# Editing a minibinder against DksA

The target was the DksA protein from Vibrionaceae.

Target sequence: MLDIKKVAQLQQNLESEKEEVRSRLEDALIRLTGLETSHVPTAHLIKLCRHESEKLHEDGLRLEKIDAAICAIHTGLFGLCADCEEEIDAHDLEKDAAEPRCSSCREHSLYVHDRPQ

Starting minibinder: NEEEEEEEEIKEEVEELAKEYLKLFKEAIKKGMSEKEVKEKMRKIAGDNYGEYRADLGLQIFRRLKNGKRSSKKVEKALRILFLYIIGDPINQ

Here is the predicted structure of the unmutated complex.
Amino acid sequence: MLDIKKVAQLQQNLESEKEEVRSRLEDALIRLTGLETSHVPTAHLIKLCRHESEKLHEDGLRLEKIDAAICAIHTGLFGLCADCEEEIDAHDLEKDAAEPRCSSCREHSLYVHDRPQ
Amino acid sequence: NEEEEEEEEIKEEVEELAKEYLKLFKEAIKKGMSEKEVKEKMRKIAGDNYGEYRADLGLQIFRRLKNGKRSSKKVEKALRILFLYIIGDPINQ
């Protein structure tokens, strides 16, 4: 079980990466379309990126993953596997604070190809 | 001012959507809906703001209500937070 201090550290890491990913997407959208998007809500920015390029699509998915993890912190659900509700290993969360699944469910999910587009 | 009015409109939309999810969750529990069906209905309610990582979180909240681990009031509060992140502006919130 993660303590309050560790969660705060992981949240800081998530917020920092969110800013980095948003900055990359906003810069890329200026280059590609001339559109300034610094004020655009995260959900709309993700939608704008879905069809622009493979790189922007991947960054948009990363942004969604990060944002969902921050929301999980505020709802008291951070650190629990999205599929089985078991605790995610603290080592995995230290590697990626946005990780939504335990190792077992990650392995199973990789072999099930019903994925969103 | 206009920023305060926009924040109030966002809060009202957030509350409406959270109530729609709560209504769905209660009906799903009563009718024994599968999680796949609950997820499909969540997509219809959330519209263009739907995302798979956010849907994962919605299902986690649903299970807390279904399993009696959180009261309806606490679930509604969590759903308001969820929708604040979906349709609000977290940078300005």

All structures and binding changes described here were computed predictions, not measurements.

## Helices 3 and 4 against the target

The first edit, I61->A in binder helix 3, was predicted to weaken binding. I61 had rested against target L77, whereas the shorter alanine made no lasting contact. Binder Q60 picked up a contact with that leucine but apparently could not compensate. The starting design remained the baseline.

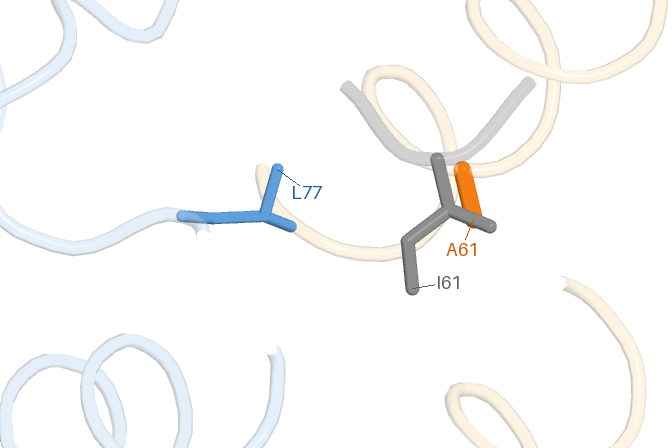
I61->A beside target L77, with the old side chain gray, the new one orange and target residues blue. Dashes in these pictures mark polar contacts in a single prediction; a bond that most other predictions lack is treated as absent in the text.

Y85->F, in binder helix 4, left predicted affinity about the same and was not kept. Tyrosine had lain against target I70, C71 and H74 and hydrogen-bonded to H74. Phenylalanine lost that bond but kept the packing and also touched target D67, while binder R54 lost its salt bridge to D67. The hydroxyl seemed dispensable here.

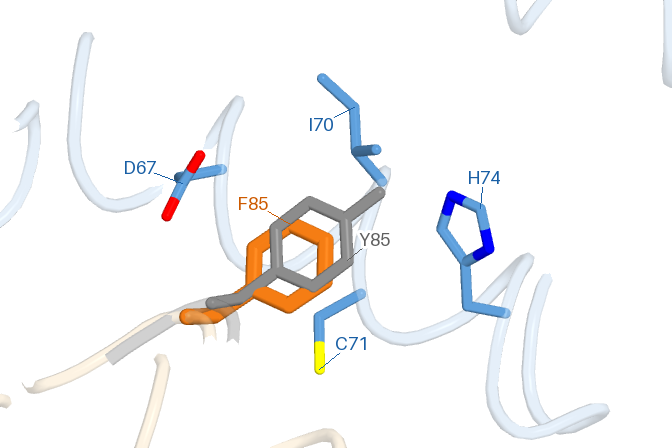
Y85->F among target D67, I70, C71 and H74.

The Y85->R variant also performed on a par with the baseline in silico, so tyrosine stayed. Arginine covered the same three target residues and formed a salt bridge with target D67, but came close to the positive target K18. Attraction and repulsion may have roughly cancelled.

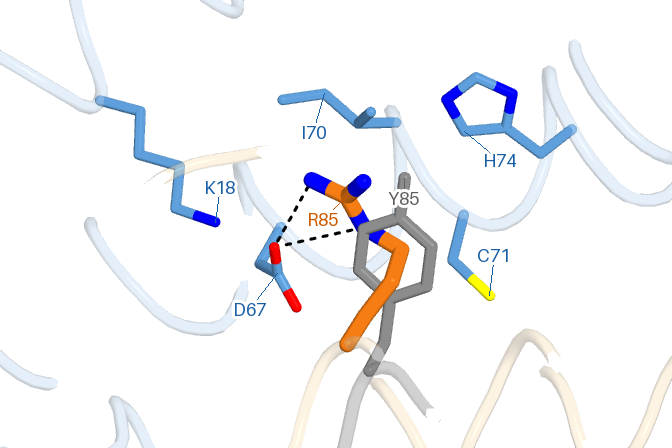
Y85->R with target K18, D67, I70, C71 and H74.

With Y53->I, early in binder helix 3, the modelled interface deteriorated sharply. Y53 had nestled against target E64, K65 and P100, with a backbone hydrogen bond to E64. Isoleucine lost that bond and the P100 contact, and neighbouring binder E52 lost its own backbone bond to E64. The shorter, branched side chain probably seated this end of the helix less well.

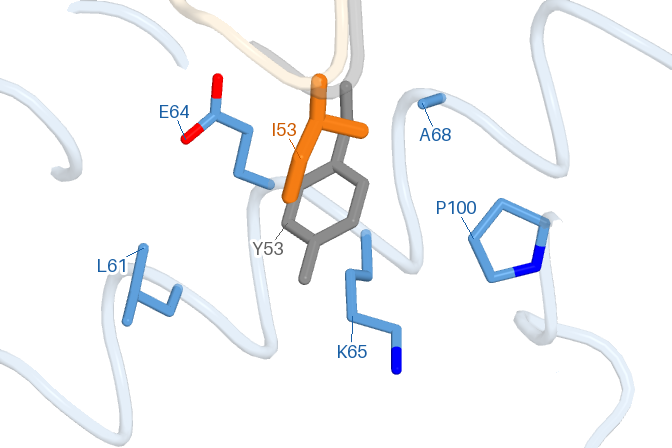
Y53->I with target L61, E64, K65, A68 and P100.

## The C-terminal end of helix 3

R64->N was predicted to strengthen binding. The binder's arginine had leaned on target L77, which asparagine only grazed, so the benefit may have arisen elsewhere. In the loop before helix 3, binder D48 gained a backbone hydrogen bond to target R50, and binder N49 a hydrogen bond to target K47. Against that, binder Q60 lost its bond to the backbone of target L80, and binder R54 approached the like-charged target R50. This variant became the baseline.

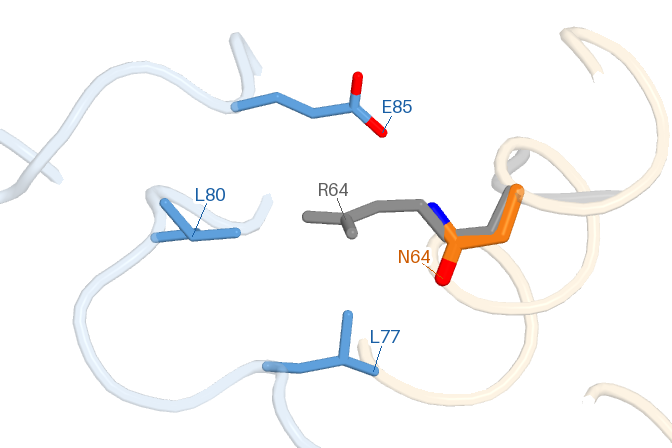
R64->N near target L77, L80 and E85.

Next door, R63->L gave much lower predicted affinity and was discarded. Binder R63 had hydrogen-bonded to the backbone of target A82 and lain along target E85, forming a salt bridge with it. Leucine still touched E85 but could make neither polar interaction. New hydrogen bonds from binder Q60 and R70 to the target backbone did not rescue it, suggesting that arginine's charged tip mattered more than its bulk.

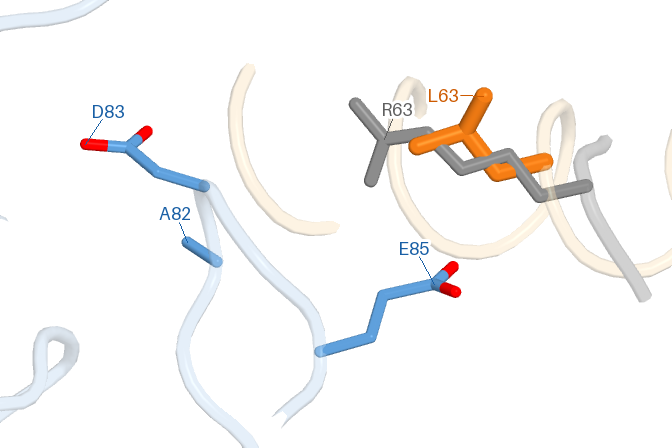
R63->L with target A82, D83 and E85.

## The binder's tail and the site around target P100

D89->N, in the binder's C-terminal loop, made no appreciable difference to predicted binding and was not adopted. Aspartate had touched target P41, while asparagine found no consistent partner. Hydrogen bonds from binder D48, N49 and Y50 to target K47 and R50 also vanished. That they went at so little cost argued against crediting those loop bonds alone for the earlier gain.

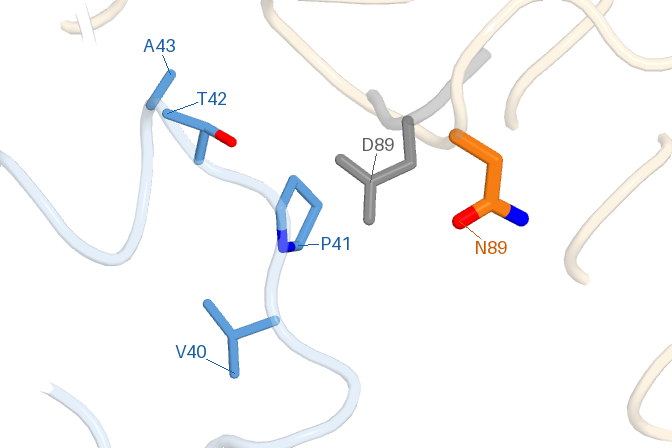
D89->N beside target V40, P41, T42 and A43.

The Y53->F variant underperformed the baseline in silico. Phenylalanine preserved the contacts with target E64, K65 and P100, but the backbone hydrogen bond to E64 disappeared. An aromatic ring alone seemed insufficient, although the contacts revealed no partner for the missing hydroxyl.

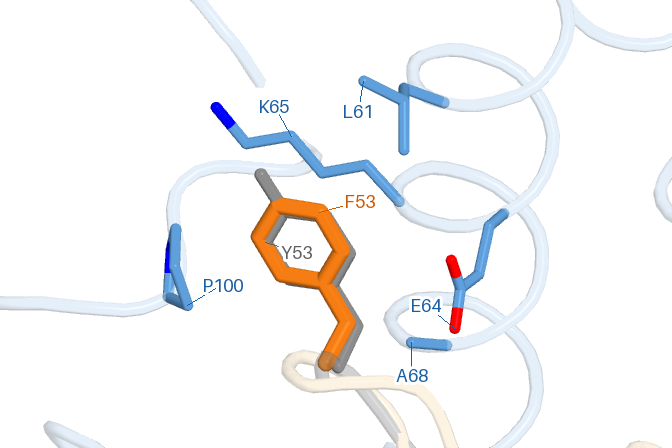
Y53->F with target L61, E64, K65, A68 and P100.

Y53->K made the design far less likely to bind, by the model. Lysine held none of tyrosine's contacts, and the binder adopted a different pose. A flexible, positive side chain was plausibly a poor substitute for a ring between target K65 and P100. The binder kept Y53.

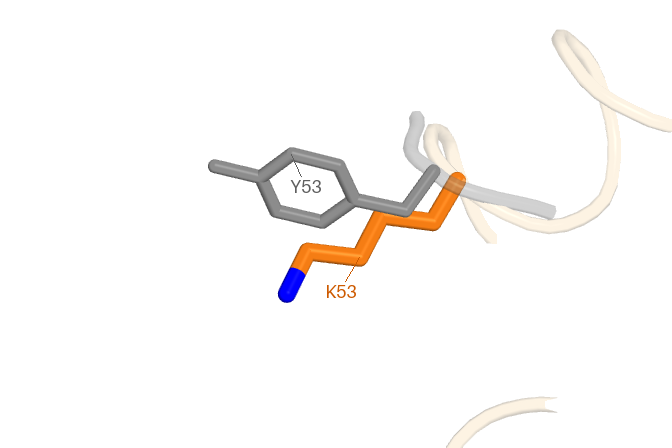
Y53->K, with the old binder superimposed on the new pose.

With I91->E, in the binder's tail, the modelled interface improved. Isoleucine had made no persistent contact, whereas glutamate formed a salt bridge with target K18. It also lay near the negative target E15, but the attraction apparently outweighed that repulsion. The baseline now carried R64->N/I91->E.

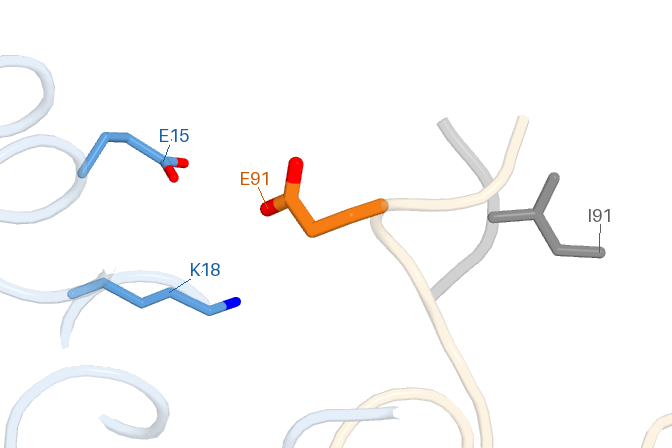
I91->E with target E15 and K18, the old binder superimposed on the new pose.

## The helical contacts and their flanking loop

Y85->R, tried on this baseline, was predicted to weaken binding. Arginine again paired with target D67 and sat near target K18, but this time it lost all of tyrosine's contact with target H74. Binder I81 also let go of H74, binder I61 left target L77, and binder K69 lost a salt bridge to target E85. These losses seemed to outweigh a new bridge between binder R54 and target E64. An edit that had been neutral in one background was thus costly in another, and it was dropped.

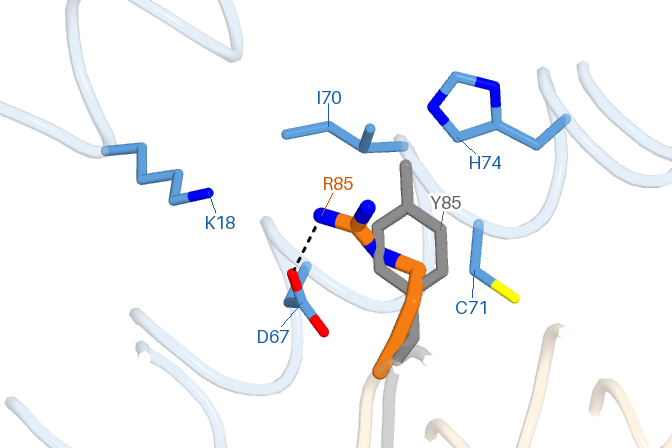
Y85->R among target K18, D67, I70, C71 and H74.

The R63->G variant underperformed by a wide margin in silico. Glycine gave up every contact with target A82 and E85, and the binder shifted, separating its L82 from target C71 and its E91 from target K18. Glycine may also have loosened the helix, but the similar result with leucine pointed to arginine's missing polar bonds as the shared cause.

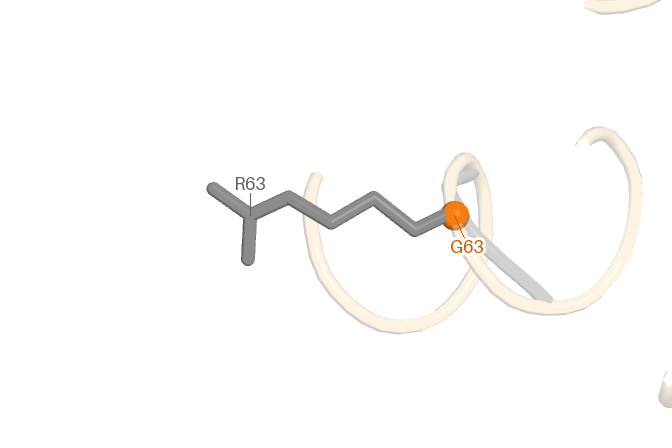
R63->G, with the old binder overlaid on the new pose.

When Y53->F was repeated with binder E91 present, predicted affinity was much lower. The binder settled in another pose, with the ring against target H39 and P41 instead of E64, K65 and P100. In this baseline Y53 had lacked the backbone bond to target E64, so losing that bond could not explain both phenylalanine results. Why the hydroxyl mattered remained unclear.

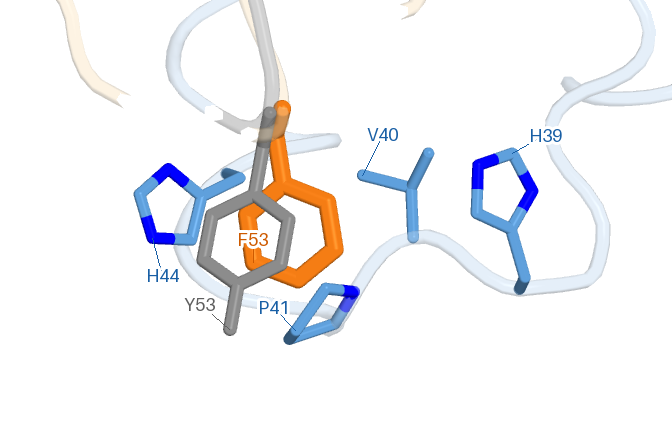
Y53->F with target H39, V40, P41 and H44, the old binder overlaid on the new pose.

G88->F, in the loop after binder helix 4, made binding less likely, by the model. Glycine had only brushed target P41 and A43, and the large ring found no stable contact. Binder E91 lost its salt bridge with target K18, while binder D89 took over that lysine and hydrogen-bonded to target T42. The added bulk probably rearranged the tail unfavorably. The baseline was still R64->N/I91->E.

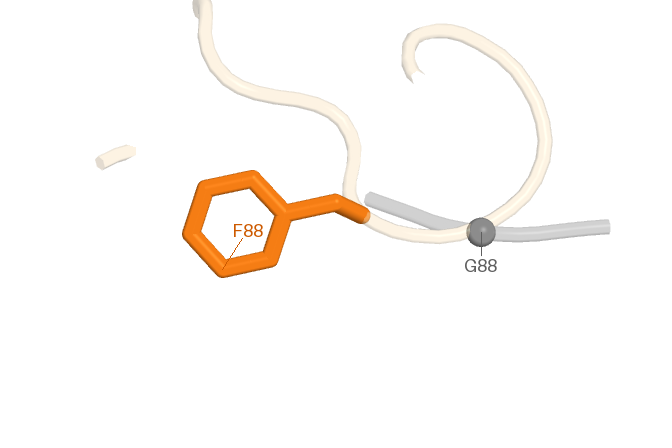
G88->F, with no target residue near enough to be drawn.

## The face of helix 3 opposite target A68

The R54->H variant outperformed the baseline in silico and replaced it. Binder R54 had bridged to target D67 in the starting design, but by now it rested on target E64, close to the positive target R50. Histidine kept the E64 contact, added a backbone hydrogen bond there, touched target A68 and hydrogen-bonded to D67. A compact, largely neutral ring probably relieved the repulsion while fitting the target helix more closely.

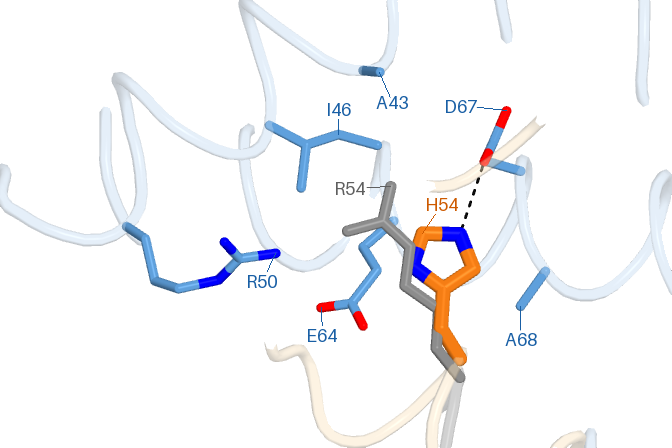
R54->H with target A43, I46, R50, E64, D67 and A68.

L57->F was predicted to weaken binding greatly and was not retained. Binder L57 had sat in a nonpolar patch formed by target A68, C71, A72 and L77. With phenylalanine the binder docked differently, placing the ring against target L35, V40 and L48. The original patch probably had too little room for the larger, rigid side chain.

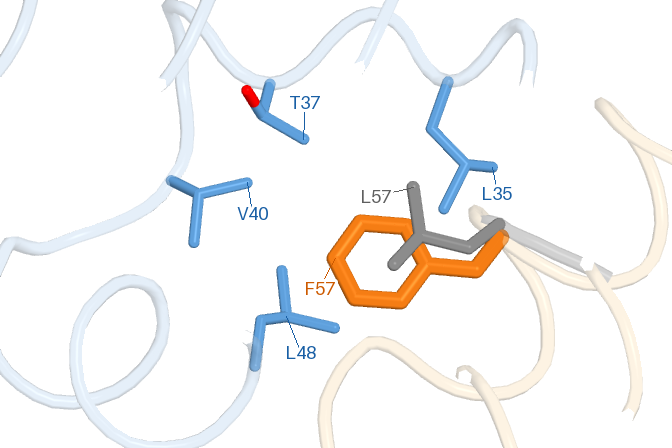
L57->F with target L35, T37, V40 and L48, the old binder superimposed on the new pose.

## The whole interface

The best design carried R54->H/R64->N/I91->E. It far outperformed the starting design in silico, and its interface was predicted with confidence.

Final minibinder: NEEEEEEEEIKEEVEELAKEYLKLFKEAIKKGMSEKEVKEKMRKIAGDNYGEYHADLGLQIFRNLKNGKRSSKKVEKALRILFLYIIGDPENQ

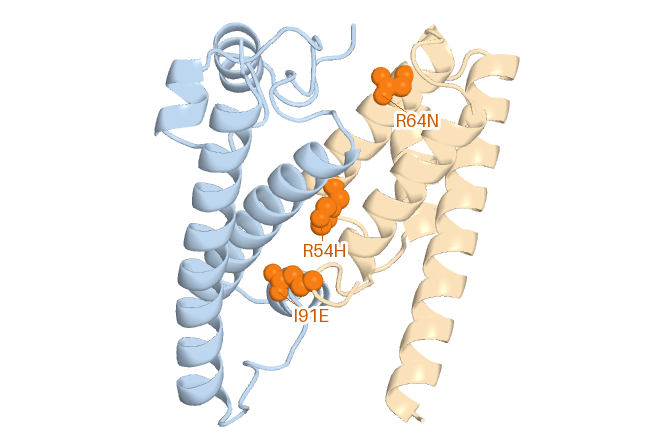
The final complex, with the target pale blue, the binder pale orange and side chains that differ from the start as orange spheres.

The predictions favored a binder anchored through helix 3. Position 53 needed tyrosine against target E64, K65 and P100, since isoleucine, phenylalanine and lysine all fell short. Leucine at 57 and isoleucine at 61 suited the nonpolar surface around target L77, and arginine at 63 secured target E85 and the backbone of A82.

Around those anchors, the model preferred histidine to arginine at binder position 54, asparagine to arginine at 64, and glutamate at 91 within reach of target K18. Binder position 85 was more tolerant, with either tyrosine or phenylalanine covering target I70, C71 and H74, although arginine there was neutral at best.

The predictions argued against enlarging binder L57 or G88 to phenylalanine, trimming I61, replacing Y53 or removing the charged tip of R63.